# Designing a minibinder against 7,8-dihydroneopterin aldolase

The target is 7,8-dihydroneopterin aldolase, an enzyme of folate biosynthesis; the chain shown may be one domain of it. Every structure and every verdict below is a computer prediction, and none of it has been tested at the bench.

Target sequence: MTQGRLVLQGLVFHAYHGHCPEEAVLGGRFVVDVEMRLSLAEIQDDLSRTVDYAQVYERVRQEVTGQRRRLIETLADQIAERLWQSYPQLEALTVRVHKPHAPLPGLFEDVYVEVDRRRAVSRAEAS

The site has two parts. One is a helical stretch containing target residues Pro21, Glu22, Glu23, Val25 and Leu26. The other is a set of loops containing Tyr16, Cys20, Gly27, His101 and the run from Pro103 to Glu109. Much of this surface is greasy (Val25, Leu26, Leu104, Leu107, Phe108), but acidic side chains sit at Glu22, Glu23 and Glu109, so a binder has to satisfy both characters.

The binder is a minibinder of 63 residues, built mainly from two helices joined by a loop.

Starting binder sequence: SKEEIIKIQEEVFEKYMKIIREKIKEMYKDPENLKKDSPAYKDVHRLYQELNSINKFLYRLAQ

A model of the two together, with the target as the first chain:
């Protein structure tokens, strides 16, 4: 399997996601990671043969700065869905949405959700 | 000492969030208060930034 990994890690945004009313007013820091698994075989230094990470960034930015979501689970799922539909060549996708300043009454380093997508492996190709 | 830091954070969080929630409730009485350049918005945003800074400091102190 010649699968490679293209990663956008630590994409920082200010946005207003959250179920608490004060979050709609105050906003907060959101951090997004995107990990894409795809074949890097025969890329031949050609952008059309791989995923354009600048496009990925812009699609993520549009989702994060667009419709406010009450749950980061929903935001992460929407980001993942948009990327999954946009890049059928992806064999797997992981999206993490971090909320490091979540309004919680405790000490913590981070709060995040992680969603995954995978293509089904066909048994017909095993012959 | 980590136990004391955690207790301090919980008390600070409760005090700040109580004030912030009360101010936001008052802000909703006049739509002008919800504008980001309003004195009311800036005041509550400043308090939230202060809380975030204190939380960061206490987290590092507890390392």
């Amino acid at each position: 399997m010649t699968q490679g990994r293209l990663v956008l890690q630590g994409l920082v945004f200010h946005a207003y996601h959250g179920h608490c009313p004060e979050e709609a007013v105050l906003g907060g820091r959101f951090v997004v990671d995107v990990e894409m698994r795809l074949s890097l075989a025969e890329i031949q230094d050609d952008l059309s043969r791989t995923v354009d990470y600048a496009q990925v960034y812009e699609r993520v930015r549009q989702e994060v700065t667009g419709q406010r979501r009450r749950l980061i689970e929903t935001l992460a799922d929407q980001i993942a869905e948009r990327l999954w539909q946009s890049y059928p060549q992806l064999e797997a996708l992981t999206v993490r949405v971090h909320k490091p300043h979540a309004p919680l009454p405790g000490l913590f380093e981070d709060v995040y959700v992680e969603v995954d997508r995978r293509r089904a492996v066909s048994r017909a190709e095993a012959s | 000492s980590k136990e004391e830091i955690i207790k301090i954070q919980e008390e600070v969080f409760e005090k700040y969030m109580k004030i912030i929630r009360e101010k936001i409730k008052e802000m909703y009485k006049d739509p002008e208060n919800l504008k980001k350049d309003s004195p009311a918005y800036k005041d509550v945003h400043r308090l939230y930034q202060e809380l975030n800074s204190i939380n960061k400091f206490l987290y590092r102190l507890a390392q």

For this starting design the model offers no placement on the target that can be trusted. It serves as the first parent, and each candidate is compared with the best design so far.

## Ile5 to Leu, Ile24 to Val, Lys36 to Glu

The first candidate carries three substitutions. Ile5 and Ile24, both on helix 1, become Leu and Val, which are small changes of shape between greasy side chains. Lys36, in the loop, becomes Glu, which reverses its charge. The candidate is computed to be neutral, about level with the starting design, so the parent stays as it is. Neither version has a reliable placement, so there are no contacts from which to explain the result. Nor does a level result for three changes together show that each is harmless alone.

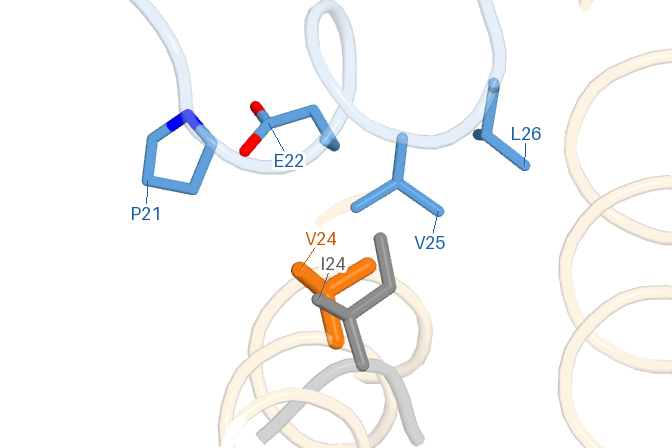
Close-up of binder Ile24 to Val, with the old side chain in gray, the new one in orange and target residues Pro21, Glu22, Val25 and Leu26 in blue. In every panel, a dashed line is a polar contact in that particular model; only those that persist from model to model count as bonds in the text.

## Val44 to Met, Lys56 to Gln, Tyr59 to Arg

All three substitutions fall on helix 2. Val44 becomes the longer, more flexible Met; Lys56 gives up its positive charge as Gln; and Tyr59 exchanges an aromatic ring for the charged chain of Arg. By the model, this candidate is neither more nor less likely to bind than the parent, which is kept. The changes in chemistry are substantial, especially at position 59, but without a dependable pose nobody can say what any of these side chains meets on the target.

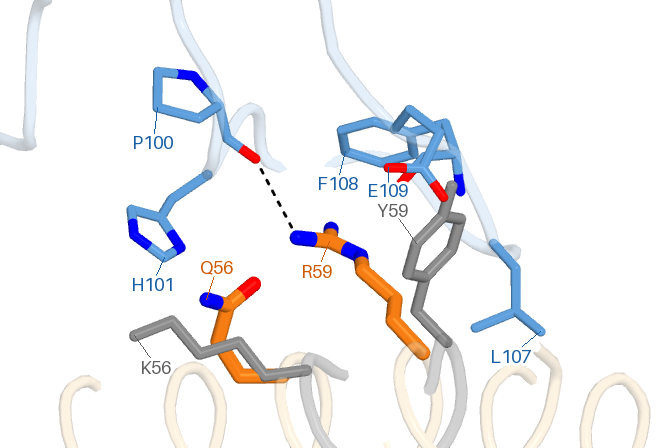
Close-up of binder Tyr59 to Arg and Lys56 to Gln, near target residues His101, Leu107, Phe108 and Glu109.

## Tyr59 to Ile

This candidate changes only Tyr59, near the end of helix 2, to Ile. The substitution removes both the aromatic ring and the hydroxyl group, leaving a compact greasy side chain. Predicted affinity is essentially unchanged, and the parent remains. The contacts are again too uncertain to interpret, so this says little about what position 59 needs once a binder is firmly placed.

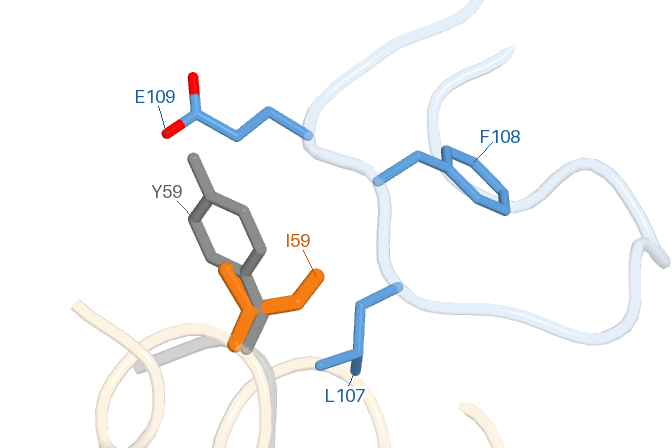
Close-up of binder Tyr59 to Ile, near target residues Leu107, Phe108 and Glu109.

## Phe13 to Leu, Arg21 to Tyr, Leu58 to Arg

Two of these substitutions are on helix 1: Phe13 loses its aromatic ring as Leu, and Arg21 trades its positive charge for the ring of Tyr. The third, on helix 2, turns greasy Leu58 into charged Arg. Together they are computed to be unfavorable, and the candidate is dropped. With no trustworthy contacts before or after, the result cannot be pinned on any one of the three.

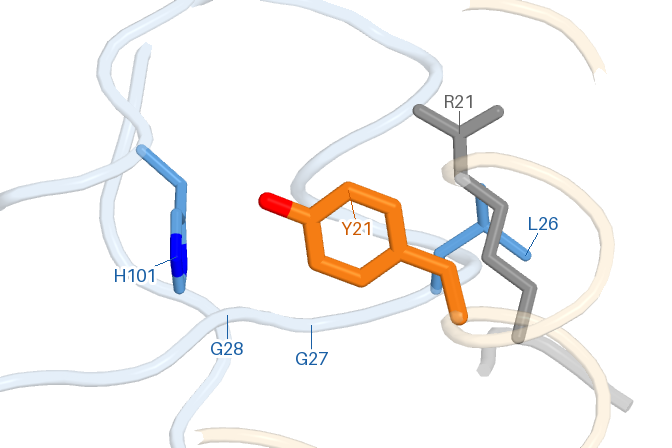
Close-up of binder Arg21 to Tyr, with the old binder laid onto the new pose, near target residues Leu26, Gly27, Gly28 and His101.

## Tyr59 to Phe

Here Tyr59 becomes Phe, the gentlest change possible at this position: the ring stays and only the hydroxyl goes. The model scores the candidate as a match for its parent, which therefore stands. Whether the hydroxyl has a partner on the target cannot be read from a placement this uncertain.

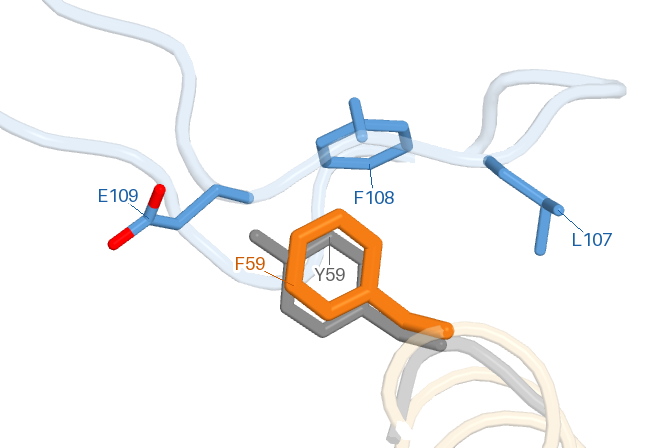
Close-up of binder Tyr59 to Phe, near target residues Leu107, Phe108 and Glu109.

## Val44 to Ala

On helix 2, Val44 is cut down to Ala, which removes most of an already modest side chain. The substitution is predicted to strengthen binding by a large margin, and this candidate becomes the new parent.

The parent's Val44 had no contacts that could be relied on. In the candidate, Ala44 has a credible position, resting against target Leu26. A likely reason is size: the smaller side chain may let helix 2 settle closer to the target there. From this point, contacts can be compared.

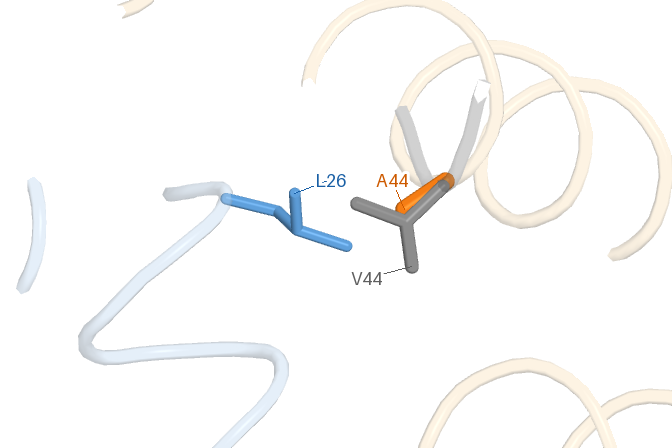
Close-up of binder Val44 to Ala, beside target residue Leu26.

## Lys36 to Glu

The loop substitution from the first candidate returns, this time alone and on the new parent: Lys36 becomes Glu. Predicted affinity is lower, and the parent is kept.

In the parent, Lys36 forms a hydrogen bond with target Tyr16 and also lies against it. Glu36 keeps a hydrogen bond to Tyr16 but loses the packing. The shorter, acidic side chain probably covers the tyrosine less well, so the hydrogen bond alone does not make up the difference.

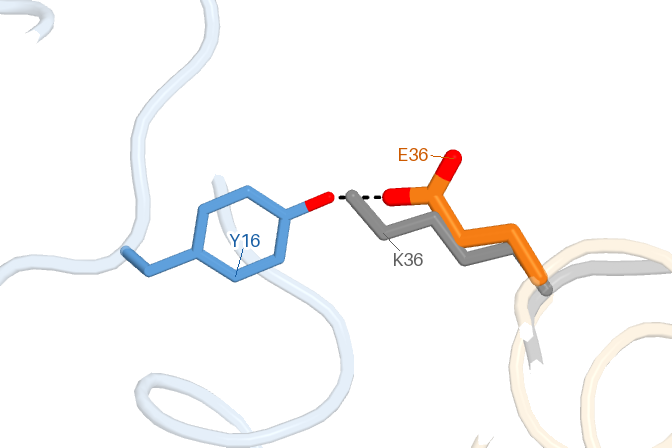
Close-up of binder Lys36 to Glu, beside target residue Tyr16.

## Tyr41 to Met

Tyr41, near the start of helix 2, becomes Met, which is still greasy but has neither ring nor hydroxyl. The candidate is less likely to bind, by the model, and goes no further.

In the parent, the Tyr41 side chain hydrogen-bonds to the backbone of target Val25 and nestles against Val25 and Leu26. Met41 retains only the contact with Val25. Binder Lys36 also loses both its hydrogen bond to target Tyr16 and its packing there. The simplest inference is that Met lacks the polar group needed to replace tyrosine's hydrogen bond.

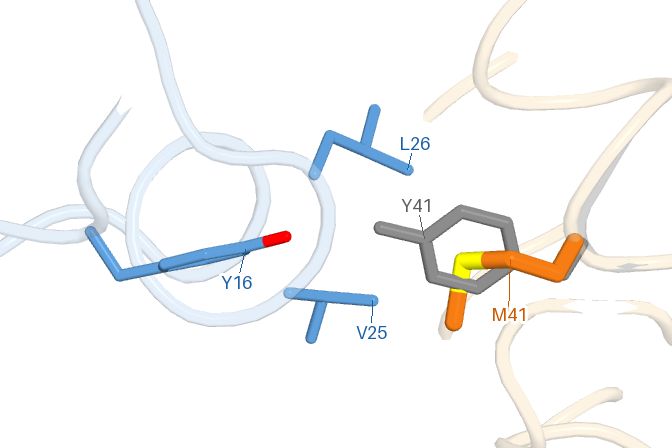
Close-up of binder Tyr41 to Met, near target residues Tyr16, Val25 and Leu26.

## Asn55 to Gln

On helix 2, Asn55 becomes Gln. The amide group is the same, but it sits on a side chain one carbon longer. This is computed to be favorable, a clear gain, and the candidate becomes the parent.

Asn55 makes only glancing contact with target Leu107. Gln55 hydrogen-bonds to the backbone of Phe108 and lies against that residue as well. The extra length plausibly lets the amide reach a partner that Asn could not. There is a cost, since binder Gln9 loses a hydrogen bond to the backbone of target Gly106, yet the overall prediction still favors the change.

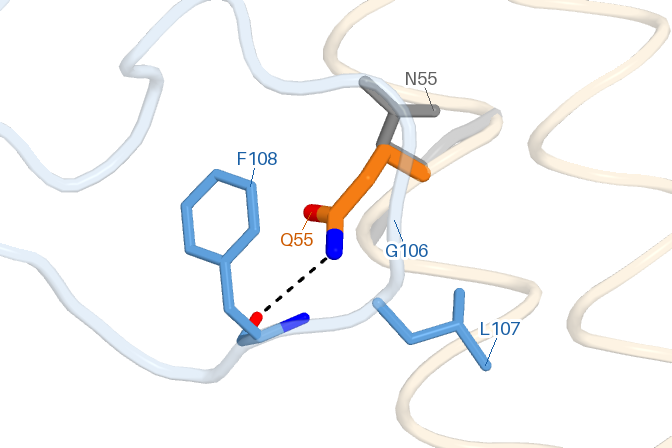
Close-up of binder Asn55 to Gln, near target residues Gly106, Leu107 and Phe108.

## Glu10 to Tyr, Ala44 to Val, Tyr59 to Phe

This candidate makes three substitutions. Glu10 on helix 1 becomes Tyr; Ala44 on helix 2 returns to the Val of the starting design; and Tyr59 becomes Phe. As a set they are predicted to weaken binding, so the parent is unchanged.

Position 10 gains: Glu10 only grazes target Pro105, while Tyr10 packs against it. Position 44 touches target Leu26 either way. At position 59, Phe keeps the parent's contacts with Leu107, Phe108 and Glu109 but loses the hydrogen bond to Glu109, as expected without a hydroxyl. Elsewhere, binder Ile24 loses its contact with Leu26, and Lys36 its packing against Tyr16. The three changes came together, so their shares of the loss cannot be separated.

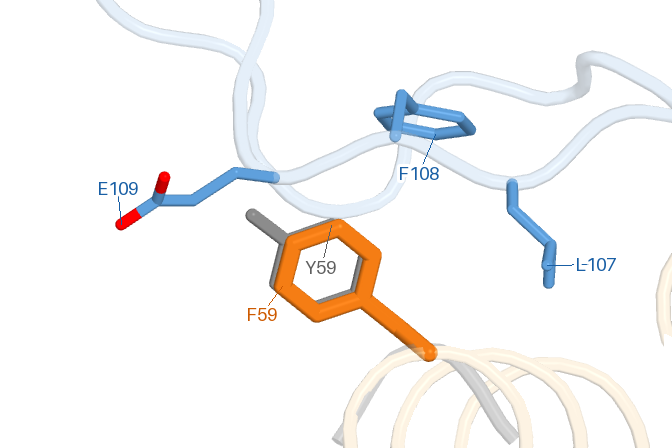
Close-up of binder Tyr59 to Phe, near target residues Leu107, Phe108 and Glu109.

## Ile6 to Lys, His45 to Met, Asn52 to Gln

Again there are three substitutions. On helix 1, greasy Ile6 becomes the long, charged Lys. On helix 2, His45 becomes Met and Asn52 is lengthened to Gln. Predicted affinity is higher, and the candidate replaces its parent.

The contacts explain little of this gain. Position 6 lies against target Leu107 before and after, position 45 against Leu26, and position 52 against His101. The one listed addition is indirect: binder Ile5 now also touches Leu107. Credit for the improvement belongs to the trio, not to any one member.

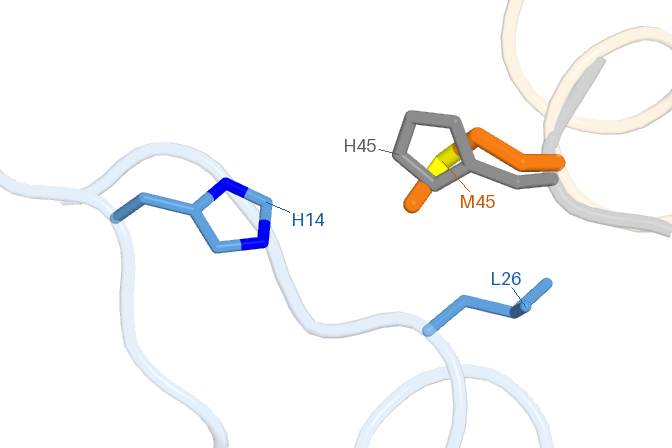
Close-up of binder His45 to Met, near target residues His14 and Leu26.

## Tyr59 to Ile

The earlier single substitution is repeated on a parent whose contacts can be read: Tyr59 becomes Ile. This time it is computed to be unfavorable, and the parent stays.

Tyr59 packs against target Leu107, Phe108 and Glu109 and hydrogen-bonds to Glu109. Ile59 keeps the two greasy neighbors but loses both contacts with Glu109, probably because it has no polar group to offer an acidic partner. Binder Gln63 picks up a hydrogen bond to Glu109, and Gln55 gains one to the backbone of Leu104, but Ile5 loses its contact with Leu107. By the model, the replacements do not compensate.

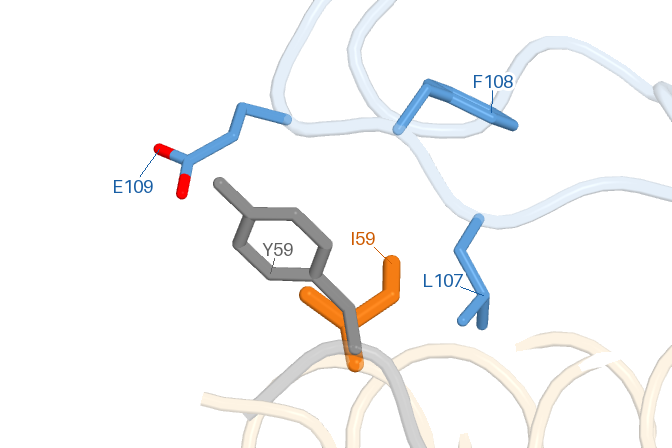
Close-up of binder Tyr59 to Ile, near target residues Leu107, Phe108 and Glu109.

## Tyr41 to Lys

Tyr41 is tested again, now as Lys, which is long and positively charged and, unlike Met, can form hydrogen bonds. The candidate is less likely to bind than its parent, by the model, and is set aside.

Lys41 does preserve the hydrogen bond to the backbone of target Val25, along with packing against that residue. What disappears is the contact with Leu26, and binder Lys36 again loses its hydrogen bond and packing at Tyr16. The hydrogen bond therefore seems insufficient by itself; tyrosine's broad aromatic surface appears to matter too.

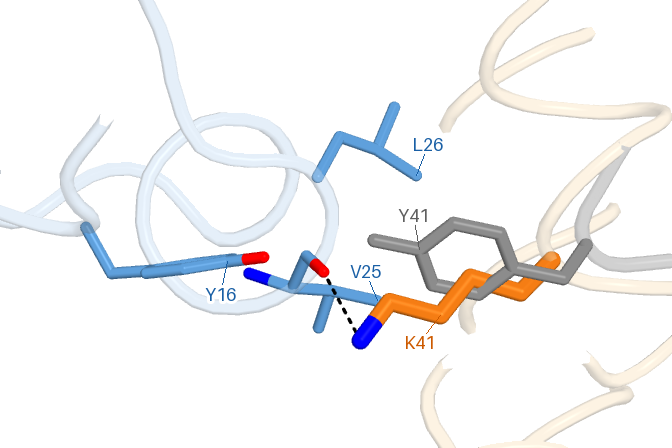
Close-up of binder Tyr41 to Lys, near target residues Tyr16, Val25 and Leu26.

## Ile24 to Glu

On helix 1, Ile24 becomes Glu, putting a negative charge where a greasy side chain had been. Binding is predicted to weaken severely, and the parent is retained.

Ile24 sits among target Pro21, Glu22, Val25 and Leu26. Glu24 still touches Pro21 and Val25 but loses its packing against Glu22 and Leu26, and its charge lies close to the like charge of Glu22. Repulsion between the two acids, added to the lost greasy contact, is the probable cause.

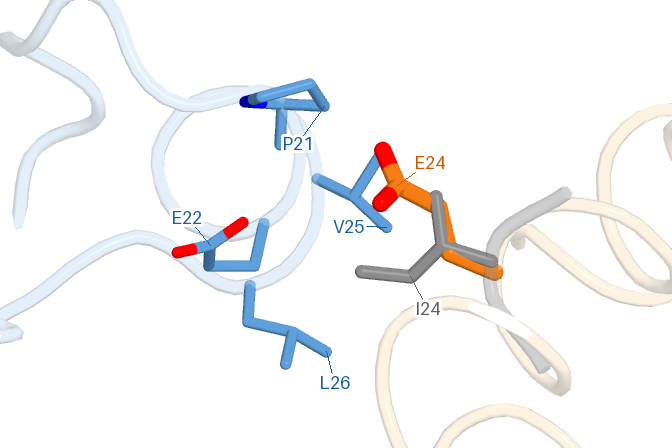
Close-up of binder Ile24 to Glu, near target residues Pro21, Glu22, Val25 and Leu26.

## Glu10 to Gly, Phe13 to Tyr, Tyr48 to Ile

On helix 1, Glu10 loses its side chain as Gly, and Phe13 gains a hydroxyl as Tyr. On helix 2, Tyr48 becomes the smaller, non-aromatic Ile. The combination is computed to be unfavorable, and the parent carries on.

Position 10 has only a marginal contact with target Pro105 in either form. Tyr13 keeps Phe13's packing against Pro103, Leu104 and Pro105 and adds a hydrogen bond to the backbone of Pro103. Ile48 still meets Leu26 but no longer Glu22, plausibly because it is smaller than tyrosine. Nearby, binder Gln9 gains a hydrogen bond to the backbone of Gly106. Gln55 gains one to the backbone of Leu104 while losing one to that of Gly106, along with its packing against Phe108. With gains and losses mixed, no single substitution can be blamed.

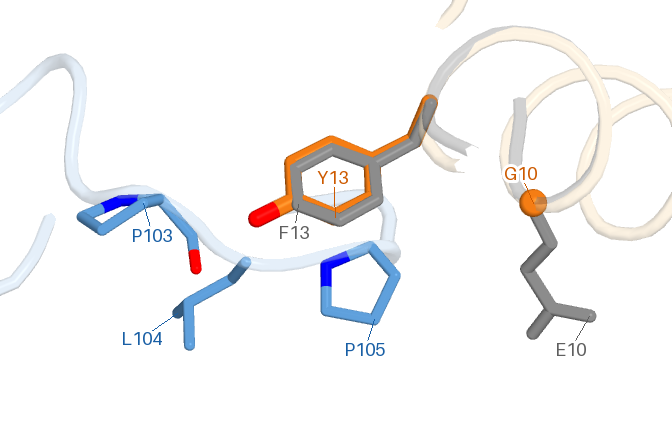
Close-up of binder Phe13 to Tyr and Glu10 to Gly, near target residues Pro103, Leu104 and Pro105.

## Gln9 to Glu, Lys36 to Met, Gln55 to Tyr

Gln9 on helix 1 becomes the acidic Glu, Lys36 in the loop becomes the uncharged Met, and Gln55 on helix 2 becomes the bulky, aromatic Tyr. Predicted affinity is far lower, and the parent keeps its place.

Glu9 touches target Gly106 and Leu107 just as Gln9 does. Met36 merely brushes Tyr16, with Lys36's hydrogen bond gone. Tyr55 packs against Gly106 and Leu107 but gives up Gln55's hydrogen bonds to the backbones of Gly106 and Phe108, and its packing against Phe108. Binder Ile5 and Lys6 both come away from Leu107. New contacts from Met27 to Val25 and from Leu58 to Leu107 do not offset this, and Tyr41's hydrogen bond merely moves from the backbone of Val25 to that of Leu26. The loss of polar partners is a reasonable explanation, though the three changes cannot be ranked.

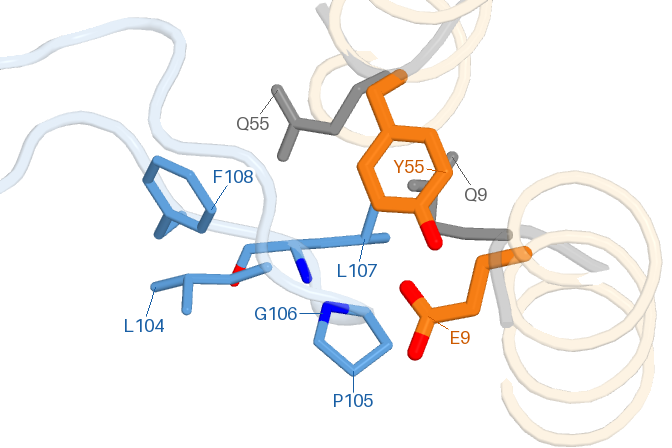
Close-up of binder Gln9 to Glu and Gln55 to Tyr, near target residues Leu104, Pro105, Gly106, Leu107 and Phe108.

## The best design

The best design overall is the parent that survives this last comparison. It differs from the starting binder by Ile6 to Lys, Val44 to Ala, His45 to Met, Asn52 to Gln and Asn55 to Gln. It is computed to be far more favorable than the start, and its placement on the target is one the model holds with confidence.

Final binder sequence: SKEEIKKIQEEVFEKYMKIIREKIKEMYKDPENLKKDSPAYKDAMRLYQELQSIQKFLYRLAQ

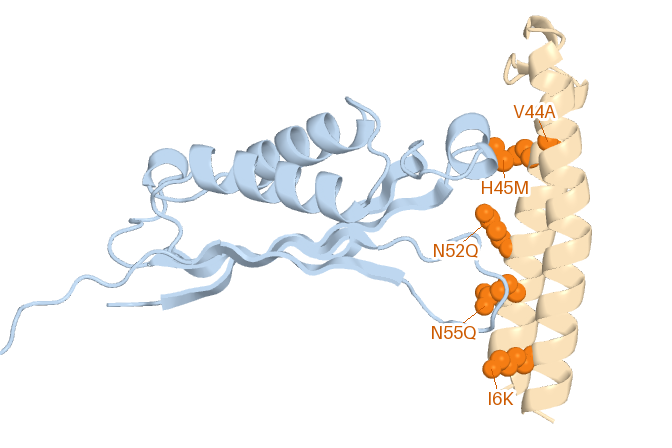
The whole final complex, with the target in pale blue, the binder in pale orange and the side chains that differ from the start shown as orange spheres.

## What this target wants from a binder

Around target Val25 and Leu26, the predictions favor a close, greasy fit. Position 44 wants to be small: Ala is strongly preferred to Val in the one direct comparison. Position 24 wants a greasy side chain such as Ile, and an acid there is heavily penalized beside Glu22. Position 41 wants Tyr, which combines a hydrogen bond to the backbone of Val25 with packing on Leu26; neither Met nor Lys supplies both.

Target Glu22 also favors a positive partner. In the final model, Arg21 forms a salt bridge with it, although the only test of that position came bundled with other changes.

At target Tyr16, position 36 favors Lys, which both packs and hydrogen-bonds. Glu is worse on its own, and Met appears only in a poor combination.

Along the loop from Pro103 to Glu109, the favored side chains mix greasy surface with polar reach. Phe13 covers Pro103 to Pro105, but its replacements were tried only in groups. Gln55 reaches backbone partners and is preferred to the shorter Asn. Tyr59 serves Leu107, Phe108 and Glu109 together, and Ile falls short once the pose is reliable; Phe was never tested alone on such a pose. Lys6, Met45 and Gln52 are favored as a group, with their separate worth unknown.

What the predictions advise against is an acid facing Glu22, bulk at position 44, and trading a side chain that both packs and hydrogen-bonds for one that does only half the job.